The starting design was an antibody Fv set against ribonuclease P protein component 2 from a Candidatus Aenigmatarchaeota archaeon. All structures here were computed, and every change in binding reflects how a structure prediction model rated the interface, not a measurement. Residues are numbered sequentially along each chain.

Target sequence: MREKKRYIVFRIHSEQPVPYHSLKSAIIDSLLEFLGENDFAKAKPRLIKNLCNGKEGFLQTSPKWVDPCKFALALVHQVADQKIIIQTIKVAGTIKSGKLALIANKKFP

Starting design: VH: EVQLVESGGGLVQPGGSLRLSCAASGFTISKYWMSWVRQAPGKGLEWVANIRHKGDRKYYLDSLKGRFTISRDNAKNSLYLQMNSLRAEDTAVYYCARALLPADLILAPWGQGTLVTVSS VL: DIQMTQSPSSLSASVGDRVTITCRASQGVDDDLAWYQQKPGKAPKLLLYAIDDLESGVPSRFSGSGSGTDFTLTISSLQPEDFATYYCQQYKYFRLTFGQGTKVEIK

In silico complex, binder last:
Amino acid sequence: MREKKRYIVFRIHSEQPVPYHSLKSAIIDSLLEFLGENDFAKAKPRLIKNLCNGKEGFLQTSPKWVDPCKFALALVHQVADQKIIIQTIKVAGTIKSGKLALIANKKFP
Amino acid sequence: EVQLVESGGGLVQPGGSLRLSCAASGFTISKYWMSWVRQAPGKGLEWVANIRHKGDRKYYLDSLKGRFTISRDNAKNSLYLQMNSLRAEDTAVYYCARALLPADLILAPWGQGTLVTVSS
Amino acid sequence: DIQMTQSPSSLSASVGDRVTITCRASQGVDDDLAWYQQKPGKAPKLLLYAIDDLESGVPSRFSGSGSGTDFTLTISSLQPEDFATYYCQQYKYFRLTFGQGTKVEIK
């Protein structure tokens, strides 16, 4: 049976684009703090490097863990010595759907 | 300049104990996970332990659990490794290393290492 | 634990050669893969992380590729200062593992 995937599609509000590795480090730390080690392993969260551009990103997880992961993202308030806000745009079943949601959100911020 | 300097290595009998120290300068360790990595003479790198920046989570190579304890003192900008019940196979150079980014366990910089020799 | 297996264990090469070192993980590590260089008597030095991102000050002749479980470090034109031992490292979860190392020697 194929494991279902979900993509938490988000926008980053910050003065400067956020470097991928700094963003990943902050998100992983928040996930560990909120979920704990065991649930982190079950959630299998993955920030998708080639879909992160400093202003937007995709966090892959499984359906059960979407809401806890969204909460952990919301708790991230500082990366690379700048204050940030991570805004969830959509929870998408495909990368294509997530990209469309980012385009639509840009038109109506 | 960002630096890590290990100390406390030396010769010890099997069953003995040592405490390694790692002094950081040029940055504050309080933002970073810290690691110990060892290398036996002529052998490869072996991860020993990690500690989260707050000190509230610690991870060990399974074979060392119960014998080694990683700790940090963020106020003194220092990392420690308490090694108990030492065995000959613990003979190695012990390196202190910093996570390159907060909570991302890519190791840079490394200290110069301190030699621990466990021998009768 | 995730085991990291490097190949070859050693190789001999001449200045100017293209050198390729492989690293295989026993299970998927996504893009959480780093490479280190170590010269005798010295601490390891970070070369690459996230498969293919160069650390500051590392020459562009070093490159990385791969995904999931199979990764490659390439030195496009070997220089005298590149004779060293190279290690891969996974950092997918909060326990780290290194490959056993690949020694690159002068021919």
């Amino acid at each position: 049976m194929r494991e279902k995937k979900r993509y938490i599609v988000f926008r980053i509000h910050s003065e400067q684009p956020v470097p991928y590795h700094s963003l990943k480090s902050a998100i992983i730390d928040s996930l560990l703090e909120f979920l704990g080690e065991n649930d982190f392993a079950k959630a299998k969260p993955r920030l998708i490097k080639n879909l992160c551009n400093g202003k937007e990103g995709f966090l892959q997880t499984s359906p059960k863990w979407v809401d806890p992961c969204k909460f952990a993202l919301a708790l991230v308030h500082q990366v690379a010595d700048q204050k940030i806000i991570i805004q969830t745009i959509k929870v998408a079943g495909t990368i294509k759907s997530g990209k469309l949601a980012l385009i639509a959100n840009k038109k109506f911020p | 300049e960002v630096q890590l300097v290990e100390s406390g290595g030396g010769l010890v009998q099997p069953g003995g104990s040592l405490r390694l120290s790692c002094a950081a300068s040029g940055f504050t360790i309080s933002k970073y996970w810290m690691s110990w990595v060892r290398q036996a003479p002529g052998k490869g790198l072996e991860w020993v332990a990690n500690i989260r920046h707050k000190g509230d989570r610690k991870y060990y190579l399974d074979s060392l659990k119960g014998r080694f304890t990683i700790s940090r003192d963020n106020a003194k900008n220092s990392l420690y490794l308490q090694m108990n019940s030492l065995r000959a196979e613990d003979t190695a150079v012990y390196y202190c290393a910093r996570a390159l980014l907060p909570a991302d366990l890519i190791l840079a910089p490394w200290g110069q290492g301190t030699l621990v020799t466990v021998s009768s | 634990d995730i085991q990291m297996t490097q190949s070859p264990s050693s190789l001999s090469a001449s200045v100017g050669d293209r050198v390729t070192i492989t690293c295989r993980a026993s299970q998927g590590v996504d893009d959480d893969l780093a490479w280190y260089q170590q010269k005798p008597g010295k601490a390891p030095k970070l070369l690459l992380y996230a498969i293919d991102d160069l650390e500051s000050g590392v020459p562009s002749r070093f490159s990385g590729s791969g995904s999931g479980t199979d990764f490659t470090l390439t030195i496009s034109s070997l220089q005298p200062e590149d004779f060293a031992t190279y290690y891969c490292q996974q950092y997918k979860y909060f326990r780290l593992t290194f490959g056993q190392g690949t020694k690159v020697e002068i021919k």

The Fv sat on a largely helical surface. Heavy R52 formed salt bridges with target D29 and E33, and heavy K54 also paired with E33. Light D31 and D32 paired with target K24, and light D52 and D53 with target K49. Heavy W33 and light F94 met target L32, with F94 also reaching I28 and F40, while heavy L101 and light Y49 rested against target H21.

## Candidate 1: light 31 and 49

Light D31→I + Y49→D was predicted to be strongly deleterious. D31, in CDR-L1, had made a hydrogen bond to target Y20 and a salt bridge to K24, while framework Y49 had packed against target H21. The variant could not be placed on the target with confidence. Isoleucine cannot make those polar bonds and aspartate has no ring to pack, so either substitution could have been responsible. The starting design remained the running best.

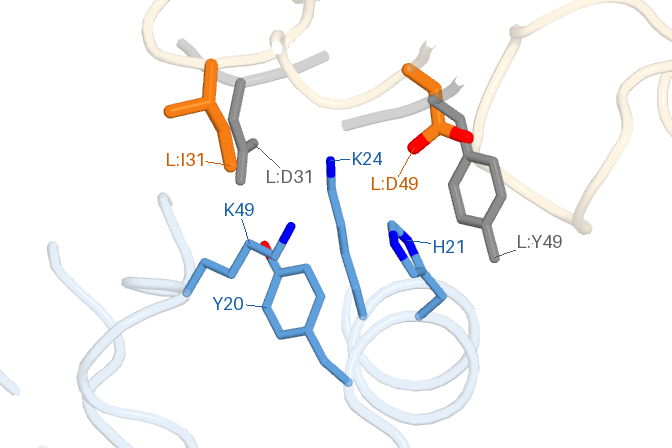
Light D31→I + Y49→D with target Y20, H21, K24 and K49; in the close-ups, old side chains are gray, new ones orange and target residues blue. Dashes in these pictures mark polar contacts in a single prediction; a bond that most other predictions lack is treated as absent in the text.

## Candidate 2: light 49

With light Y49→N alone, predicted binding was reduced. Asparagine hydrogen-bonded to target H21 where tyrosine had packed against it, and the backbone of heavy A103 lost its hydrogen bond to target S25. A small polar group was apparently a poor substitute for a broad ring beside the histidine, a reading that also fits candidate 1.

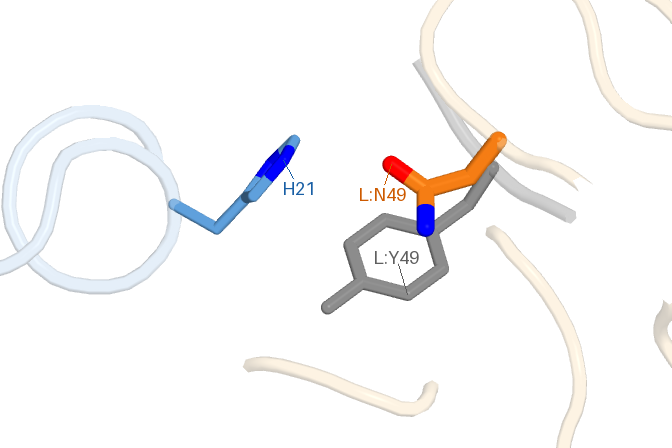
Light Y49→N beside target H21.

## Candidate 3: heavy 57 and light 95

Heavy R57→S + light R95→Y scored about level with the running best and was not kept. In CDR-H2, R57 had lain against target L32 and hydrogen-bonded to its backbone. Serine instead touched and hydrogen-bonded to target E37. Light 95, in CDR-L3, made no consistent contact as either residue.

Elsewhere, heavy A103 shifted from target D29 to I28, and light D31 lost its salt bridge to K24. Gains and losses may have cancelled, and the arginine at heavy 57 seemed replaceable.

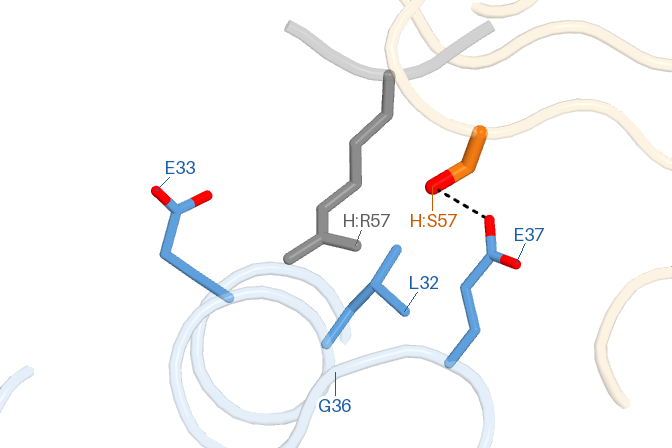
Heavy R57→S with target L32, E33, G36 and E37.

## Candidate 4: heavy 33 and light 94

Predicted binding fell sharply with heavy W33→S + light F94→I. W33 in CDR-H1 and F94 in CDR-L3 had both covered target L32, and F94 had also met I28 and F40. With smaller residues in their place, no reliable binding mode emerged. This hydrophobic patch probably needs large side chains to shield it from water, although the two losses could not be weighed separately.

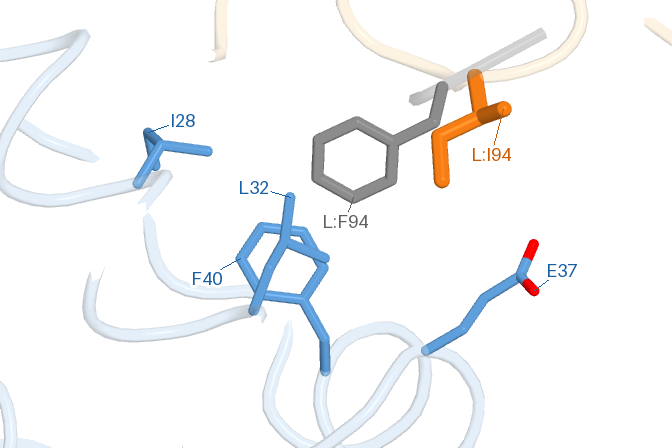
Light F94→I with target I28, L32, E37 and F40.

## Candidate 5: heavy 56 and 101

Heavy D56→N + L101→G was predicted to be neutral, leaving the running best in place. D56, in CDR-H2, had lacked a stable contact, whereas asparagine hydrogen-bonded to target E33. Heavy K54, however, lost its salt bridge to that glutamate. In CDR-H3, glycine gave up the leucine's packing on target H21 and only grazed S25.

The loop's contacts shifted too. Heavy P102 settled against target I28 and D29, while A103 left D29 and moved its backbone hydrogen bond from S25 to K24. These new contacts may have compensated for the missing leucine.

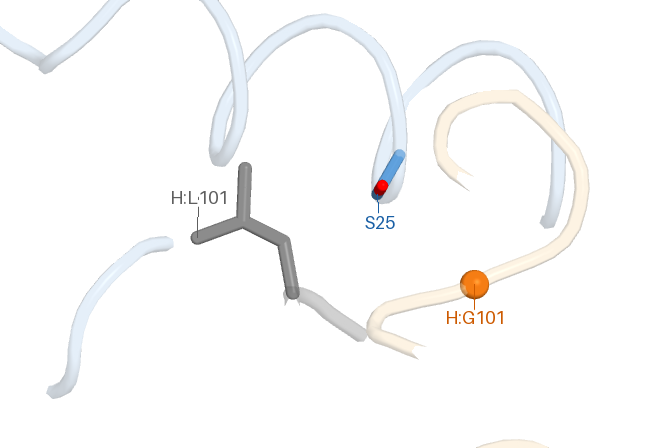
Heavy L101→G near target S25, with the old binder laid onto the new pose.

## Candidate 6: light 93

Light Y93→I was inferior to the running best by the score. The CDR-L3 tyrosine had packed against target F40, and isoleucine made no lasting contact. Hydrophobicity alone was apparently insufficient, perhaps because the shorter, branched side chain lacked the reach and flat face of a ring.

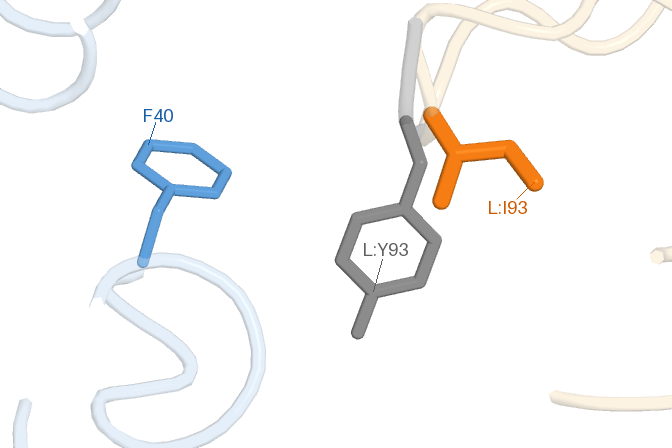
Light Y93→I beside target F40.

## Candidate 7: heavy 57 and 106

Predicted binding was improved by heavy R57→Y + I106→A, and this candidate became the running best. Tyrosine gave up the arginine's hydrogen bond to the backbone of target L32 but packed against both L32 and E37. A ring can cover a leucine and the nonpolar stem of a glutamate at once, which the serine of candidate 3 had not done.

Heavy 106, in CDR-H3, had no steady contact before or after. The tyrosine therefore offered the more visible explanation, but the alanine might have acted through loop shape, and both were carried forward.

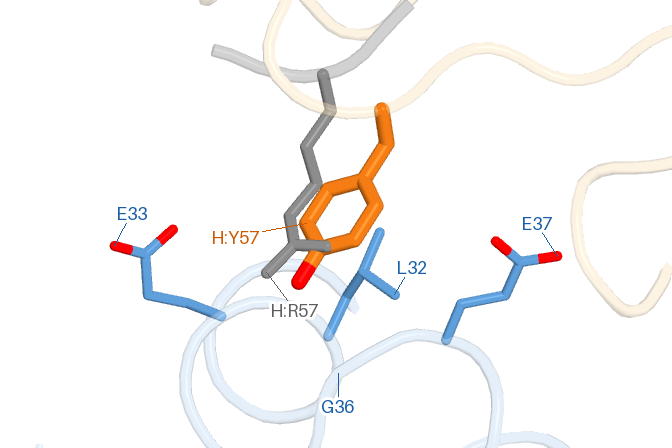
Heavy R57→Y with target L32, E33, G36 and E37.

## Candidate 8: heavy 104

Heavy D104→L scored far above the running best and replaced it. In the preceding design, this CDR-H3 aspartate had only brushed target H21 and S25. Leucine packed against H21, joining heavy L101 and light Y49 around the histidine. The likely benefit was that a short, charged side chain, costly to strip of water and gaining little in return, gave way to one that made real contact.

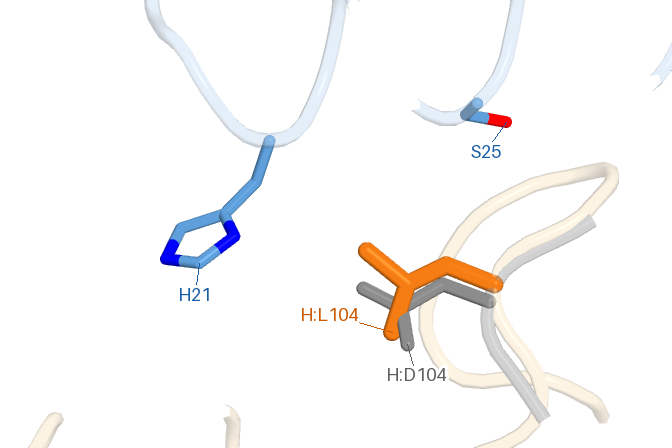
Heavy D104→L with target H21 and S25.

## Candidate 9: heavy 52 and 104

Heavy R52→N + L104→G was predicted to be highly deleterious. R52, in CDR-H2, had bridged target D29 and E33, and L104 had supplied the new packing on H21. The model found no convincing pose for the variant. Asparagine lacks the arginine's charge and length, and glycine has no side chain, so two separate anchors were probably lost together.

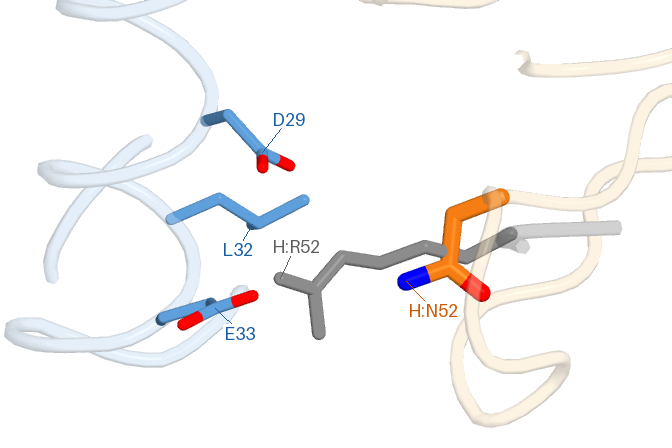
Heavy R52→N with target D29, L32 and E33.

## Candidate 10: light 50

Light A50→Y scored far below the running best. The CDR-L2 alanine had hydrogen-bonded through its backbone to target K49. Tyrosine kept that bond and added packing against target Y20, H21 and K24. Heavy A103 also gained contact with I28, but heavy L104 lost its hold on H21. The bulky ring may have crowded out the leucine, showing that extra contacts need not make a better interface.

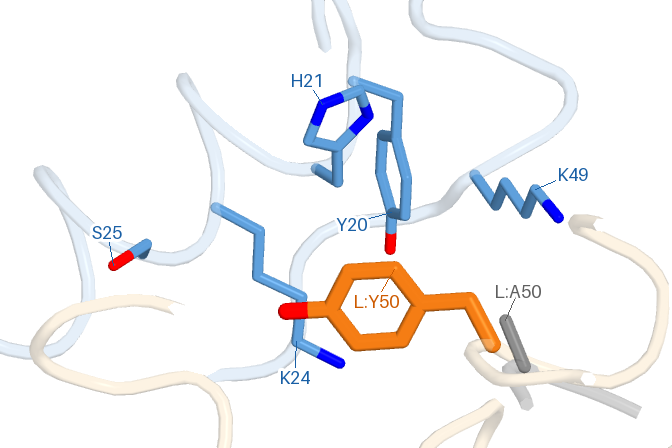
Light A50→Y with target Y20, H21, K24, S25 and K49.

## Candidate 11: heavy 103 and light 52

For heavy A103→V + light D52→K, predicted binding was greatly reduced. In CDR-H3, valine preserved the alanine's backbone hydrogen bond to target S25 and its packing on S25 and D29, and it also reached I28. In CDR-L2, lysine lost the aspartate's salt bridge to target K49 and found no other partner.

The hydrogen bonds from light D31 to target Y20 and from light A50 to K49 disappeared as well. Reversing the charge next to a target lysine was the more plausible cause, though the valine could not be cleared.

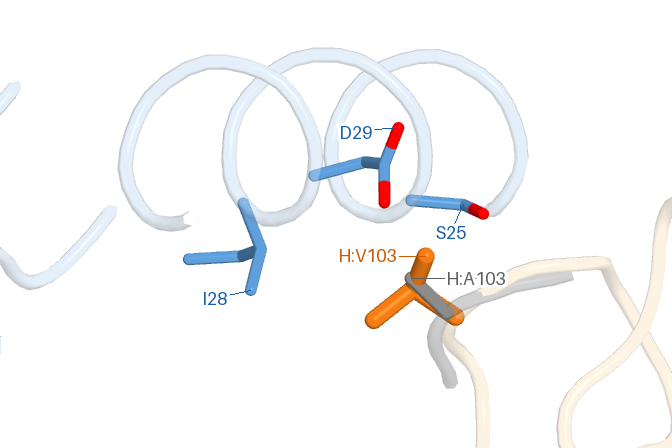
Heavy A103→V with target S25, I28 and D29.

## Candidate 12: heavy 52

On its own, heavy R52→Q was predicted to be deleterious. Glutamine hydrogen-bonded to target E33 but could not reproduce the salt bridges to D29 and E33. Heavy Y57 gained a hydrogen bond to the backbone of target L32, while light D31 lost its packing on K49. Read alongside candidate 9, this suggested that the acidic pair is better served by a positive charge than by a neutral amide.

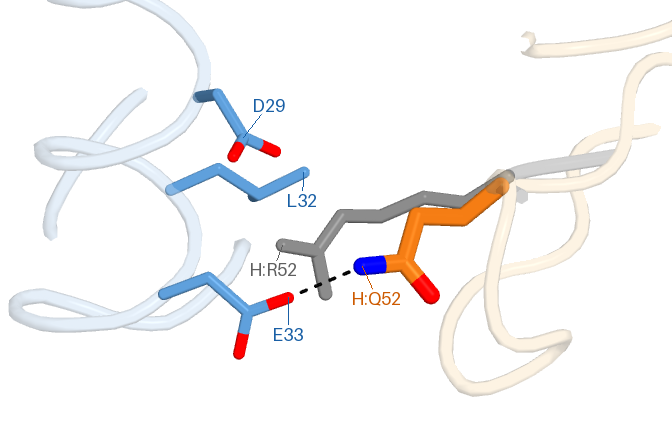
Heavy R52→Q with target D29, L32 and E33.

## Candidate 13: heavy 101 and 104

Heavy L101→G + L104→D was markedly inferior to the running best by the score. Both leucines had packed against target H21. Glycine merely skimmed S25, the restored aspartate made only glancing contact with H21 and S25, and heavy W33 came off target L32.

New packing by heavy P102 on target D29, heavy A103 on I28 and light A50 on K49 did not compensate. Since glycine at 101 had been tolerated in candidate 5, much of the drop probably came from undoing D104→L.

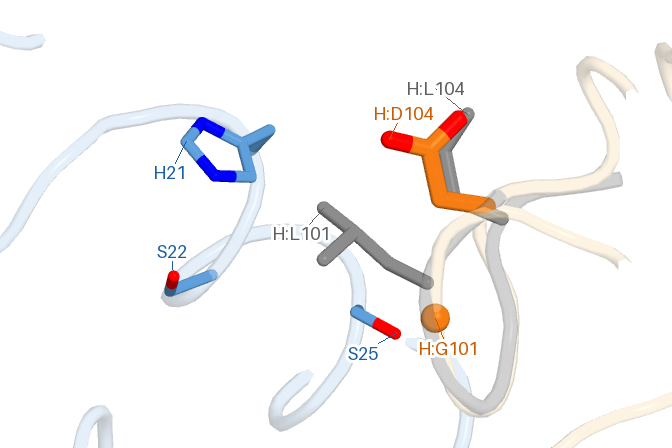
Heavy L101→G + L104→D with target H21, S22 and S25.

## Candidate 14: heavy 101 and 104

Predicted binding was essentially unchanged by heavy L101→Y + L104→E, which was not adopted. Both new residues packed against target H21, as the leucines had. Glutamate also hydrogen-bonded to H21, lay against K24 and formed a salt bridge with it. Among the surrounding shifts, light D31 lost its contacts with target Y20 and K49.

A negative charge was thus tolerated at 104, at least alongside Y101. Aspartate's shortcoming may have been reach, since glutamate is one carbon longer and did engage the target.

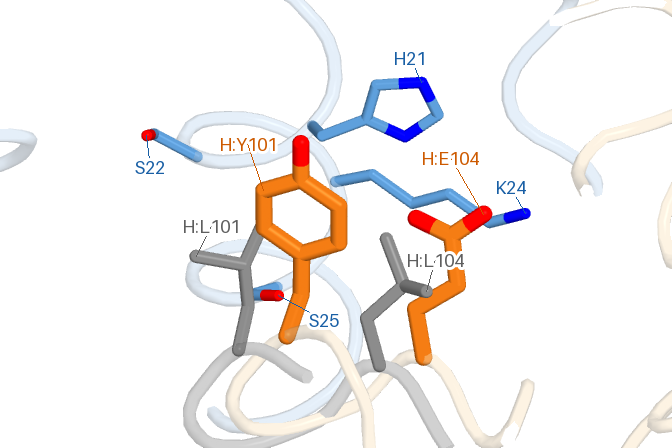
Heavy L101→Y + L104→E with target H21, S22, K24 and S25.

## Candidate 15: light 52

Light D52→P scored below the running best. The salt bridge to target K49 vanished, and proline made no steady contact. Light D31 also lost target Y20 and K49, and light Y93 slipped off F40. Proline may have distorted CDR-L2, but the loss shared with candidate 11 pointed to the value of an acid facing K49.

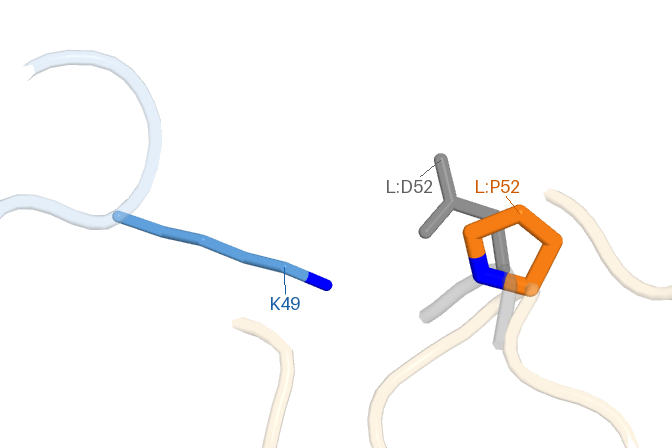
Light D52→P beside target K49.

## The final design

The overall best was candidate 8, carrying heavy R57→Y + D104→L + I106→A with an unaltered light chain. It scored far above the starting design, and its interface was modelled with confidence.

Final design: VH: EVQLVESGGGLVQPGGSLRLSCAASGFTISKYWMSWVRQAPGKGLEWVANIRHKGDYKYYLDSLKGRFTISRDNAKNSLYLQMNSLRAEDTAVYYCARALLPALLALAPWGQGTLVTVSS VL: DIQMTQSPSSLSASVGDRVTITCRASQGVDDDLAWYQQKPGKAPKLLLYAIDDLESGVPSRFSGSGSGTDFTLTISSLQPEDFATYYCQQYKYFRLTFGQGTKVEIK

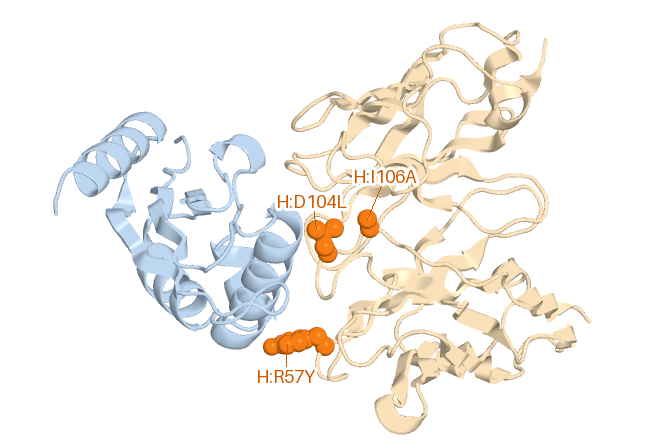
The whole final complex, with the target in pale blue, the binder in pale orange and side chains that differ from the start as orange spheres.

## What this target wants

The predictions favored close packing around target H21, with tyrosine at light 49 and a side chain at heavy 104 long enough to engage the histidine. Leucine there gave the clearest gain, and glutamate matched it when paired with Y101. Heavy 101 was more forgiving. Over target I28, L32 and F40, the predictions favored aromatic residues at light 93 and, judged as a pair, heavy 33 and light 94. Tyrosine at heavy 57, introduced together with A106, extended that cover to E37.

They also favored complementary charges: arginine at heavy 52 for target D29 and E33, aspartate at light 52 for K49 and, less certainly, aspartate at light 31 for Y20 and K24. The changes to avoid, by these predictions, were removing or reversing those charges, shrinking the aromatic residues, leaving heavy 104 too short to reach H21, and placing a bulky ring at light 50.